# Nanobody variants against a bacterial EthD domain-containing protein

The target, an EthD domain-containing protein: MFTMMTVIRKKPEITTEDFRRFMEFDYGPTYVGLPETREYIQHYLSDVMTDGAELPIDAIVKISFDSKEEMMKALQADSYKKAAKMREEFMRETSVGIHSAVVDKTLRLV

The starting nanobody (both chains numbered sequentially): QVQLVESGGGLVQVGGSLRLSCVVSGSVDSLLIMGWYRQAPGKRREMVADIFHTGSTFYAGSVKGRFTISRDNAKKTSYLQMNNVKPEDTGVYYCRLTSRGVYWGQGTQVTVSS

Folding the sequences together gives this model.
């Protein structure tokens, strides 16, 4: 199983309500529709402890594939190209904008 | 209460042109994404074109360079200009709106004949 987590910050001119509808109805289907996708989870977030010290994170997305090779195959799809265009339209493109990382280990302690 | 009504469908010759319109009626708070989808008999509904709130566009590879999507926010209307149509463009064309929900039109038939 090859799993990635992506931190997403919306563009400021998009309301949180509109962003969440876009994520659910337009953005999510571009990944759910990929035959290689095994798991896709969106977490919608609200700040608790930042007091404005950091730009708020609007979503964290988890996506899983059978392997890195299957993920690389999925990135060639027209559906992924549409998702990339949607990122440009709805998400920040700063040096601290979208950040994707591979999950090396998941450890459940409870 | 939100309705999307397509118009402009019909019969068109191969290589010809047709313009589809979709009017949004009822109360909406935003026109976030307006789009056109199509469905040929026995096939899944597929995306044709989207136009975003910024005016930026995205097209399916099969129609890029031949079709143009546009929008008029004041009239709450989207348009699909279909040029150089091919037999594979035959199908029911549905408009789609992302607002506070996702809304679909009832569809308009486009038939490309030789």
């Amino acid at each position: 199983m090859f799993t990635m987590m992506t931190v997403i910050r919306k563009k400021p001119e998009i309301t949180t309500e509109d962003f969440r509808r876009f994520m659910e109805f337009d953005y999510g289907p571009t990944y759910v529709g990929l035959p290689e996708t095994r798991e896709y989870i969106q977490h919608y977030l609200s700040d608790v402890m930042t007091d404005g010290a950091e730009l708020p994170i609007d979503a964290i997305v988890k996506i899983s594939f059978d392997s890195k090779e299957e993920m690389m195959k999925a990135l060639q799809a027209d559906s992924y190209k549409k998702a990339a265009k949607m990122r440009e339209e709805f998400m920040r493109e700063t040096s601290v904008g979208i950040h994707s990382a591979v999950v090396d280990k998941t450890l459940r302690l409870v | 209460q939100v309705q999307l009504v397509e118009s402009g469908g019909g019969l068109v010759q191969v290589g010809g042109s047709l313009r589809l319109s979709c009017v949004v009626s009822g109360s909406v708070d935003s026109l976030l994404i307006m789009g056109w989808y199509r469905q040929a008999p026995g096939k899944r509904r597929e995306m044709v074109a989207d136009i975003f709130h910024t005016g930026s566009t995205f097209y399916a590879g099969s129609v890029k360079g031949r079709f143009t999507i546009s929008r008029d926010n004041a009239k709450k209307t989207s348009y699909l200009q279909m040029n150089n149509v091919k037999p594979e463009d035959t199908g029911v064309y549905y408009c789609r709106l992302t607002s506070r929900g996702v809304y679909w039109g009832q569809g308009t038939q486009v038939t490309v004949s030789s």

Every structure and binding outcome described here was computed, and none was measured.

## CDR2 and the CDR3 edge

Versus the starting design, the first baseline, a variant with Asp50 to Gln and Thr57 to Trp was predicted to bind far worse. In CDR2, Asp50 had formed a salt bridge with the target's Lys82, while Thr57 only grazed its Lys85. The variant could not be placed reliably on the target. Neutral glutamine cannot form a salt bridge, but the bulky tryptophan may also have contributed.

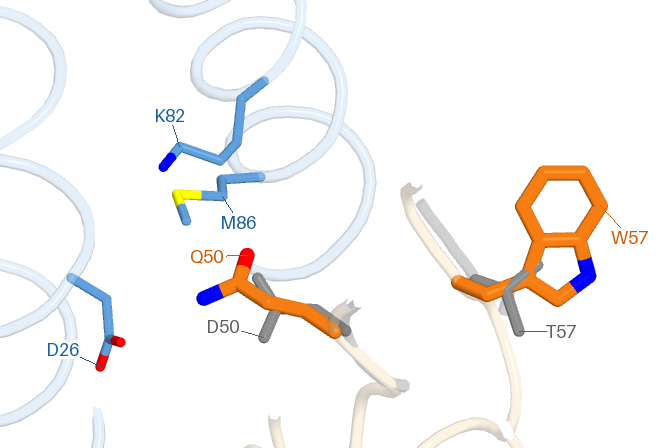
Asp50 to Gln and Thr57 to Trp near the target's Asp26, Lys82 and Met86, with old side chains gray, new ones orange and target residues blue. Only one of the repeated predictions is pictured each time, with dashes for its possible hydrogen bonds; the discussion ignores those that don't recur across predictions.

Predicted binding after Thr57 to Leu and Arg100 to Asn was reduced. Leu57 brushed the target's Lys85 much as threonine had. In CDR3, Arg100 had lain against the target's Arg21, whereas Asn100 made a backbone hydrogen bond to it. Arginines can stack despite their like charges, so the shorter asparagine may have given up useful contact.

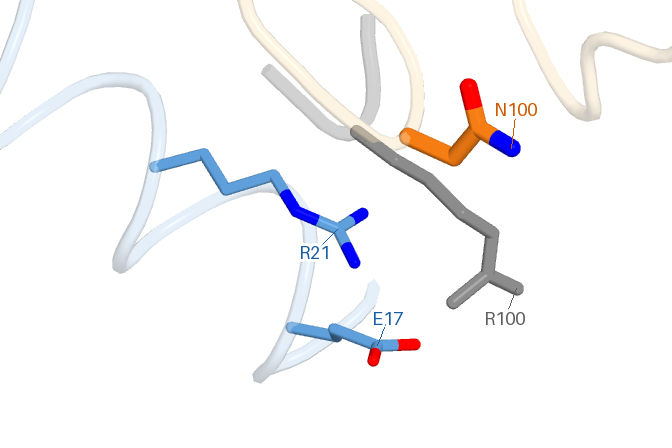
Arg100 to Asn beside the target's Glu17 and Arg21.

Given Ser56 to Tyr and Val102 to Leu, modelled binding dropped sharply. Ser56 in CDR2 had hydrogen-bonded to the target's Lys85 and Glu89, and Val102 in CDR3 had rested on its Phe25. No dependable complex emerged. Tyrosine keeps a hydroxyl but holds it much farther from the backbone, on a ring that may not have fitted.

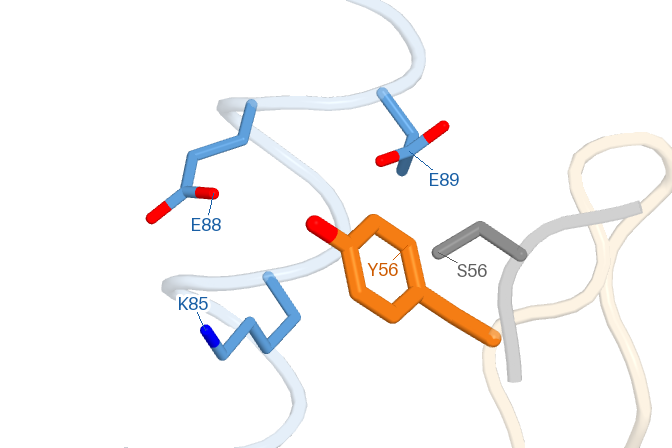
Ser56 to Tyr with the target's Lys85, Glu88 and Glu89.

Against the baseline, Ser56 to Ile with Phe58 to Leu was expected to bind much worse. Isoleucine removed the hydroxyl that had reached the target's Lys85 and Glu89. Leucine removed a CDR2 ring that had lain across the target's Lys81, Lys82 and Lys85, whose long hydrocarbon stems suit an aromatic partner. Either loss could have mattered, and the variant's position on the target was uncertain.

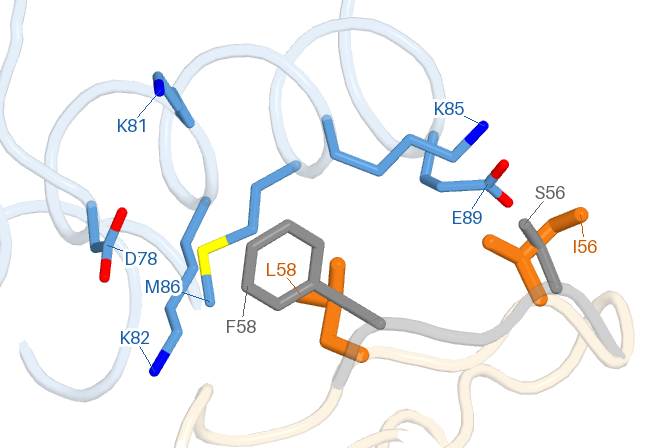
Phe58 to Leu and Ser56 to Ile near the target's Lys81, Lys82, Lys85 and Glu89.

## CDR1 and the lysine-rich helix

Computed binding after Ile33 to Val and Gly101 to Thr improved, and this variant became the baseline. In CDR1, Ile33 had touched the target's Asp26 and Phe90, and the shorter valine kept only Asp26. In CDR3, Gly101 had made no lasting contact, while threonine just reached the target's Phe25.

Elsewhere, the binder's Ser30 gained a hydrogen bond to the target's Arg21, Asp50 settled against Lys82 and Ser56 against Glu89, while His53 left the target's Ile14. These scattered changes suggested a small reseating of the nanobody, which could not be credited to either replacement alone.

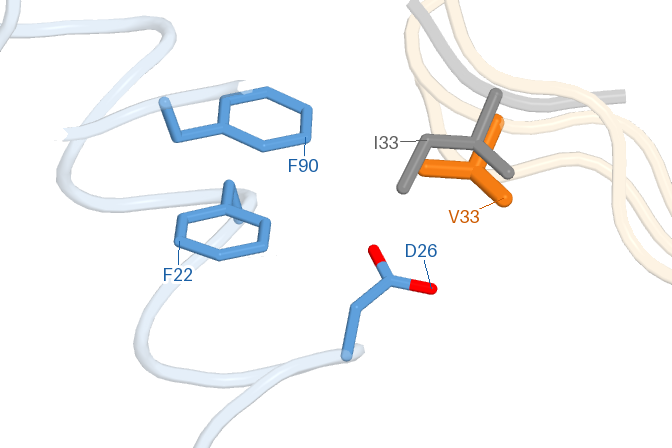
Ile33 to Val among the target's Phe22, Asp26 and Phe90.

With Leu32 to Tyr and Thr57 to Trp, predicted binding fell steeply. Leu32 in CDR1 had contacted the target's Asp18 and Arg21. Tyrosine kept Asp18 and hydrogen-bonded to it but lost Arg21, while Trp57 merely skimmed the target's Lys85. The binder also lost Ser30's bond to Arg21 and Val33's contact with Asp26. The large ring may have displaced CDR1, at a cost that new hydrogen bonds did not repay, though the tryptophan could share the blame.

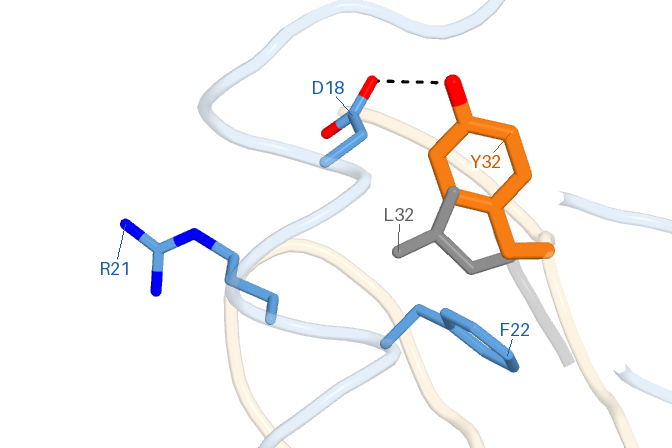
Leu32 to Tyr beside the target's Asp18, Arg21 and Phe22.

Relative to the baseline, Thr54 to Lys with Phe58 to Gln was predicted to bind far worse. Thr54 in CDR2 had both touched and hydrogen-bonded to the target's Glu89, and Phe58 had covered its lysines. Lysine near a glutamate looks attractive on paper, but its length may have been unsuitable, and glutamine offers no flat nonpolar face. No trustworthy arrangement was found to test either idea.

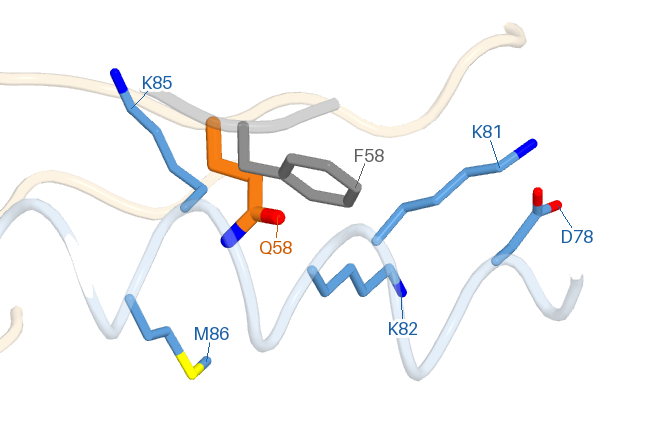
Phe58 to Gln near the target's Lys81, Lys82 and Lys85.

Expected binding after Phe52 to His and Ser56 to Arg was greatly reduced. Phe52 in CDR2 had nestled against the target's Lys85, Met86 and Glu89, with Ser56 bonded to Glu89. The variant had no well-defined binding position. Histidine is smaller and more polar than phenylalanine, probably a poorer partner for methionine, and arginine added bulk and positive charge near the target's Lys85.

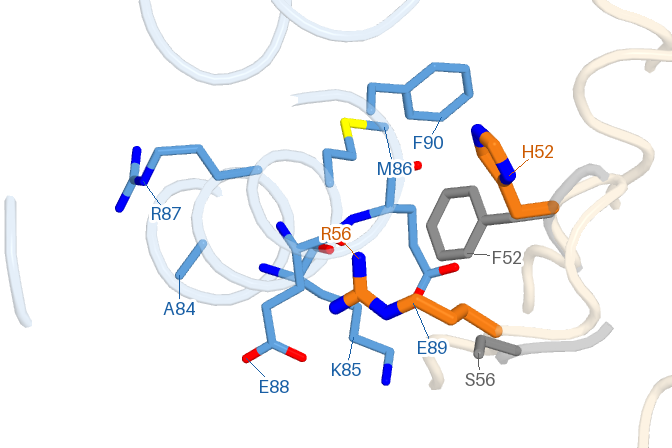
Phe52 to His and Ser56 to Arg, overlaid on the earlier design's pose, near the target's Lys85, Met86, Glu89 and Phe90.

Given Asp50 to Lys and Phe58 to Glu, computed binding dropped a long way, and no reliable complex was obtained. The first replacement put a positive charge where Asp50 had paired with the target's Lys82. The second offered the target's lysines a negative charge but took away the ring covering them. Repulsion, lost packing or both could explain the result.

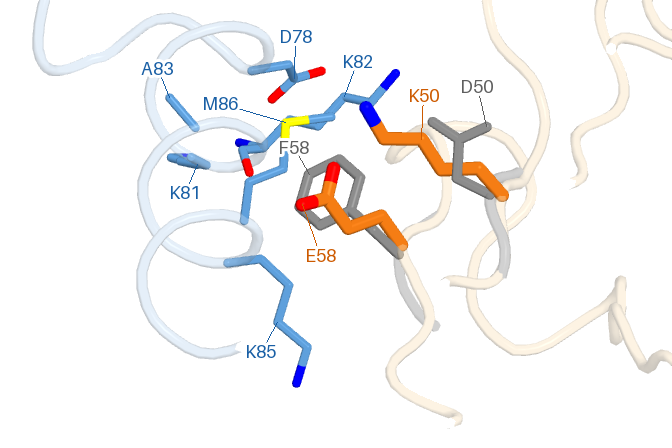
Phe58 to Glu and Asp50 to Lys, overlaid on the earlier design's pose, near the target's Lys81, Lys82 and Lys85.

## Around the target's Phe90

Versus the baseline, Leu32 to Ile was predicted to bind better, and it was carried forward. Isoleucine kept leucine's contacts with the target's Asp18 and Arg21 and added Phe90. The binder's Ser30 gained a hydrogen bond to Asp18, although its Thr54 eased away from Glu89. This lone replacement isolated an effect of shape: the two side chains are the same size, and branching nearer the backbone apparently suited the site better.

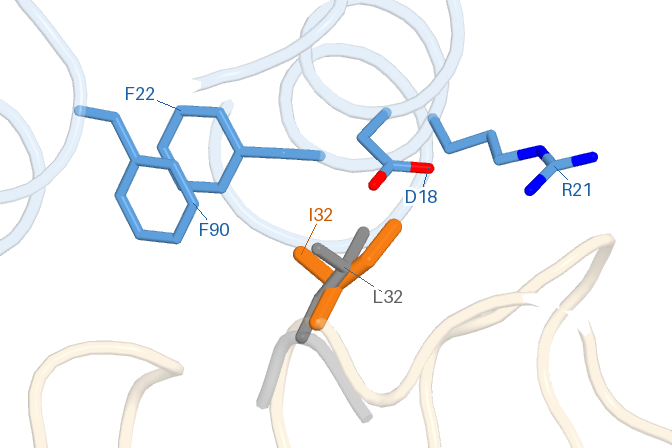
Leu32 to Ile among the target's Asp18, Arg21, Phe22 and Phe90.

Modelled binding after His53 to Ile and Ser56 to Gly improved, making this the new baseline. In CDR2, Ile53 met the target's Phe90 as histidine had, but with a wholly nonpolar side chain. Gly56 gave up serine's side chain yet still hydrogen-bonded to the target's Glu89 through its backbone. The binder's Thr54 regained close contact with Glu89, while Ser30 lost its bond to Arg21 and Phe52 left Lys85. A better match to Phe90, a more accommodating turn, or both may have helped.

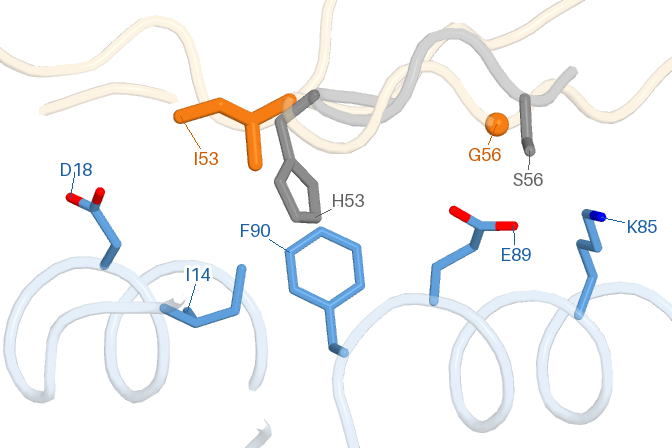
His53 to Ile and Ser56 to Gly near the target's Ile14, Lys85, Glu89 and Phe90.

With Ile32 to Trp and Arg100 to Gln, predicted binding fell heavily. Tryptophan kept the target's Asp18 and Phe90 and reached its Ile14 and Phe22, but lost Arg21. Gln100 only grazed the target's Arg21 and Phe25, where arginine had lain firmly against Arg21. Meanwhile the binder's Ser30 lost its bond to Asp18, Ile53 left Phe90 and Thr54 loosened from Glu89. As with tyrosine, a large ring at position 32 seemed to gain contacts at its neighbours' expense, though the glutamine may also have hurt.

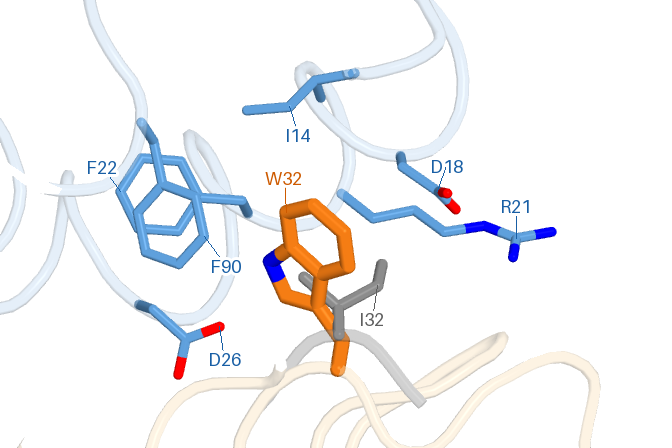
Ile32 to Trp among the target's Ile14, Asp18, Arg21, Phe22 and Phe90.

## The helix from Asp18 to Phe25 and its surroundings

Compared with the baseline, Ser99 to Glu with Val102 to Phe was expected to bind worse. In CDR3, Glu99 stayed at the fringe of the target's Arg21, as serine had, and formed no salt bridge. Phe102 rested on the target's Phe25 just as valine had. The contacts did not explain the decline.

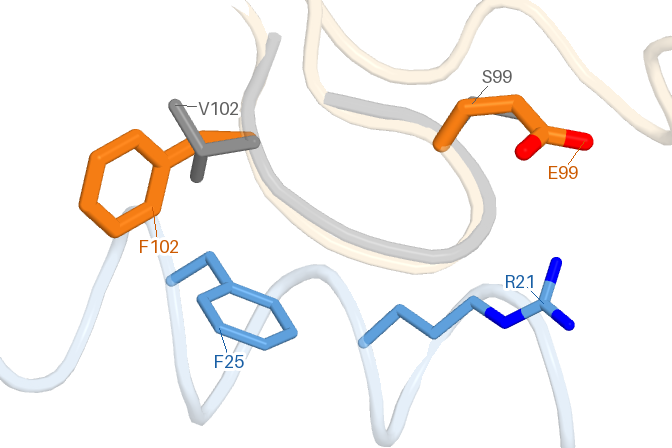
Val102 to Phe and Ser99 to Glu beside the target's Arg21 and Phe25.

Computed binding after Ser30 to Tyr and Val102 to Phe was much reduced. Tyr30 in CDR1 leaned on the target's Asp18 without serine's hydrogen bond, and the binder's Asp29 lost a salt bridge it had by then formed with the target's Arg21. Phe102 again stayed on Phe25. The larger decline than in the previous variant pointed tentatively to tyrosine disturbing these polar contacts.

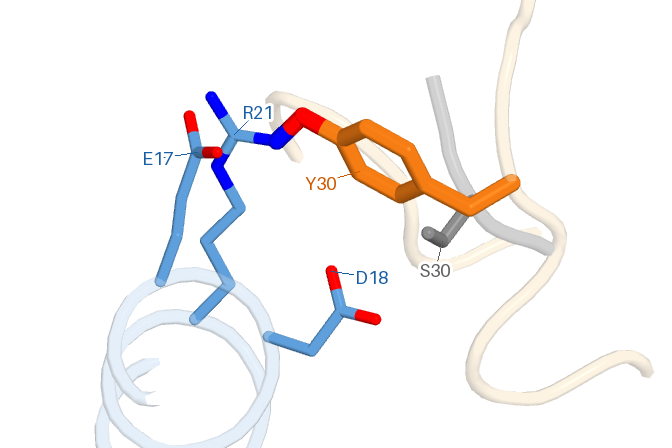
Ser30 to Tyr near the target's Glu17, Asp18 and Arg21.

Given Ile32 to Leu and Ile53 to Leu, modelled binding dropped. Both isoleucines had touched the target's Phe90. Leu32 kept only the target's Asp18 and Arg21, and Leu53 had no consistent partner. The hydrogen bonds from the binder's Ser30 to Asp18 and Gly56 to Glu89 also disappeared. This agreed with the earlier preference for isoleucine at position 32, although the share due to position 53 remained unknown.

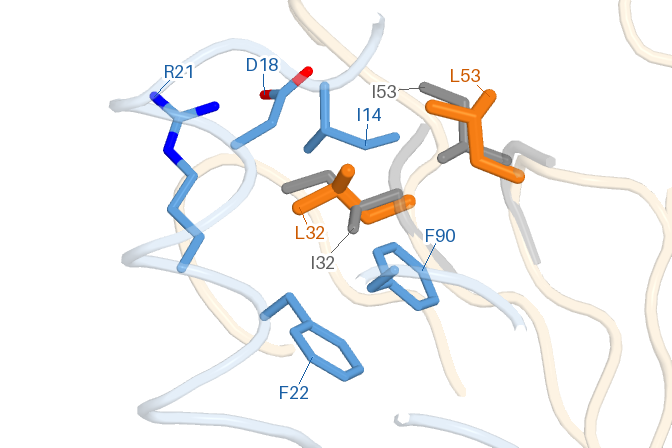
Ile32 to Leu and Ile53 to Leu near the target's Asp18, Arg21 and Phe90.

Versus the baseline, Thr101 to Ser was predicted to bind about equally well, and it was not adopted. Threonine had by then settled against the target's Phe25, while serine, lacking the methyl group, made only glancing contact. That extra packing apparently contributed little.

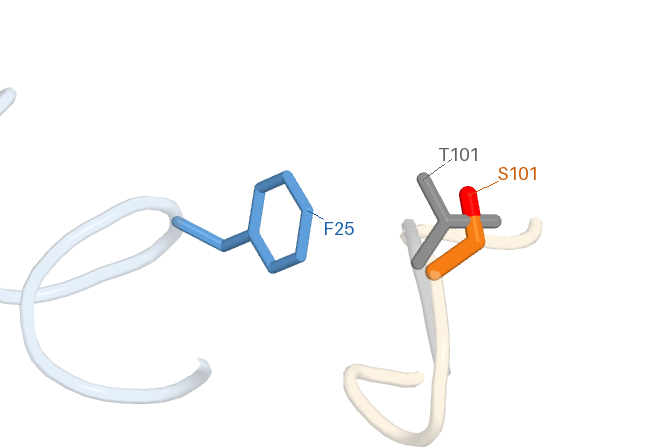
Thr101 to Ser beside the target's Phe25.

Predicted binding after Val102 to Leu was essentially unchanged, so valine stayed. Both aliphatic side chains lay against the target's Phe25. This tolerance suggested that tyrosine at position 56 had been the main problem in the earlier variant containing Leu102, although the baseline had changed since.

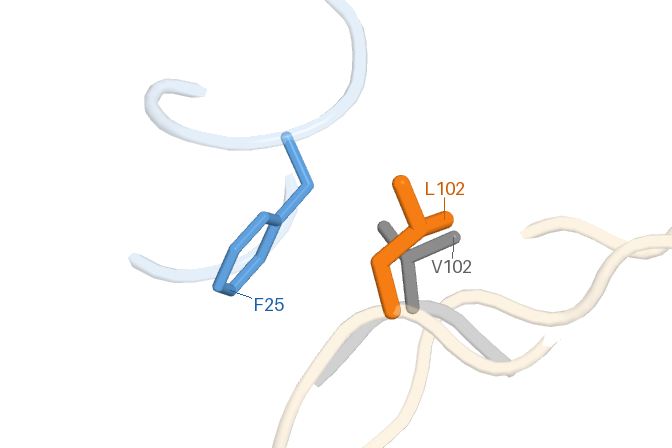
Val102 to Leu beside the target's Phe25.

## The whole interface

The best design combined Leu32 to Ile, Ile33 to Val, His53 to Ile, Ser56 to Gly and Gly101 to Thr. It was predicted to bind far better than the starting nanobody, with a confidently modelled interface.

Its sequence: QVQLVESGGGLVQVGGSLRLSCVVSGSVDSLIVMGWYRQAPGKRREMVADIFITGGTFYAGSVKGRFTISRDNAKKTSYLQMNNVKPEDTGVYYCRLTSRTVYWGQGTQVTVSS

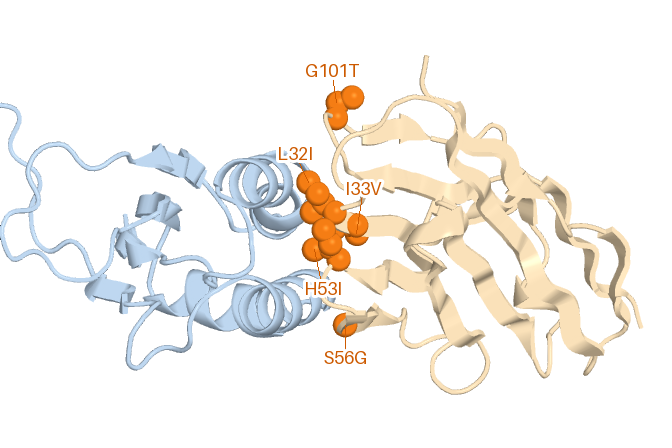
The final complex, with the target pale blue, the binder pale orange and side chains that differ from the start shown as orange spheres.

The predictions favored nonpolar side chains around the target's Phe90: isoleucine at binder positions 32 and 53, and Phe52, which also covered Met86. Only the preference at position 32 was shown in isolation. Along the target's lysines, they favored keeping Asp50 for the salt bridge to Lys82 and Phe58 as an aromatic cover. Its Glu89 was best served by small residues, Thr54 and Gly56.

On the other helix, the favored design paired the binder's Ser30 with Asp18, and Asp29 and Arg100 with Arg21. The target's Asp26 was held by Val33, a hydrogen bond from Thr98 and a salt bridge from Arg96, though the last two were never varied. Its Phe25 was more forgiving, accepting threonine or serine at position 101 and valine or leucine at 102.

The predictions disfavored large rings at binder positions 30, 32 and 57, anything bulkier than serine at 56, and removal of Asp50, Phe52, Phe58 or Arg100. These warnings came from paired replacements, so each remained an inference. Overall, the models favored compact, well-fitted side chains that preserved their neighbours' contacts.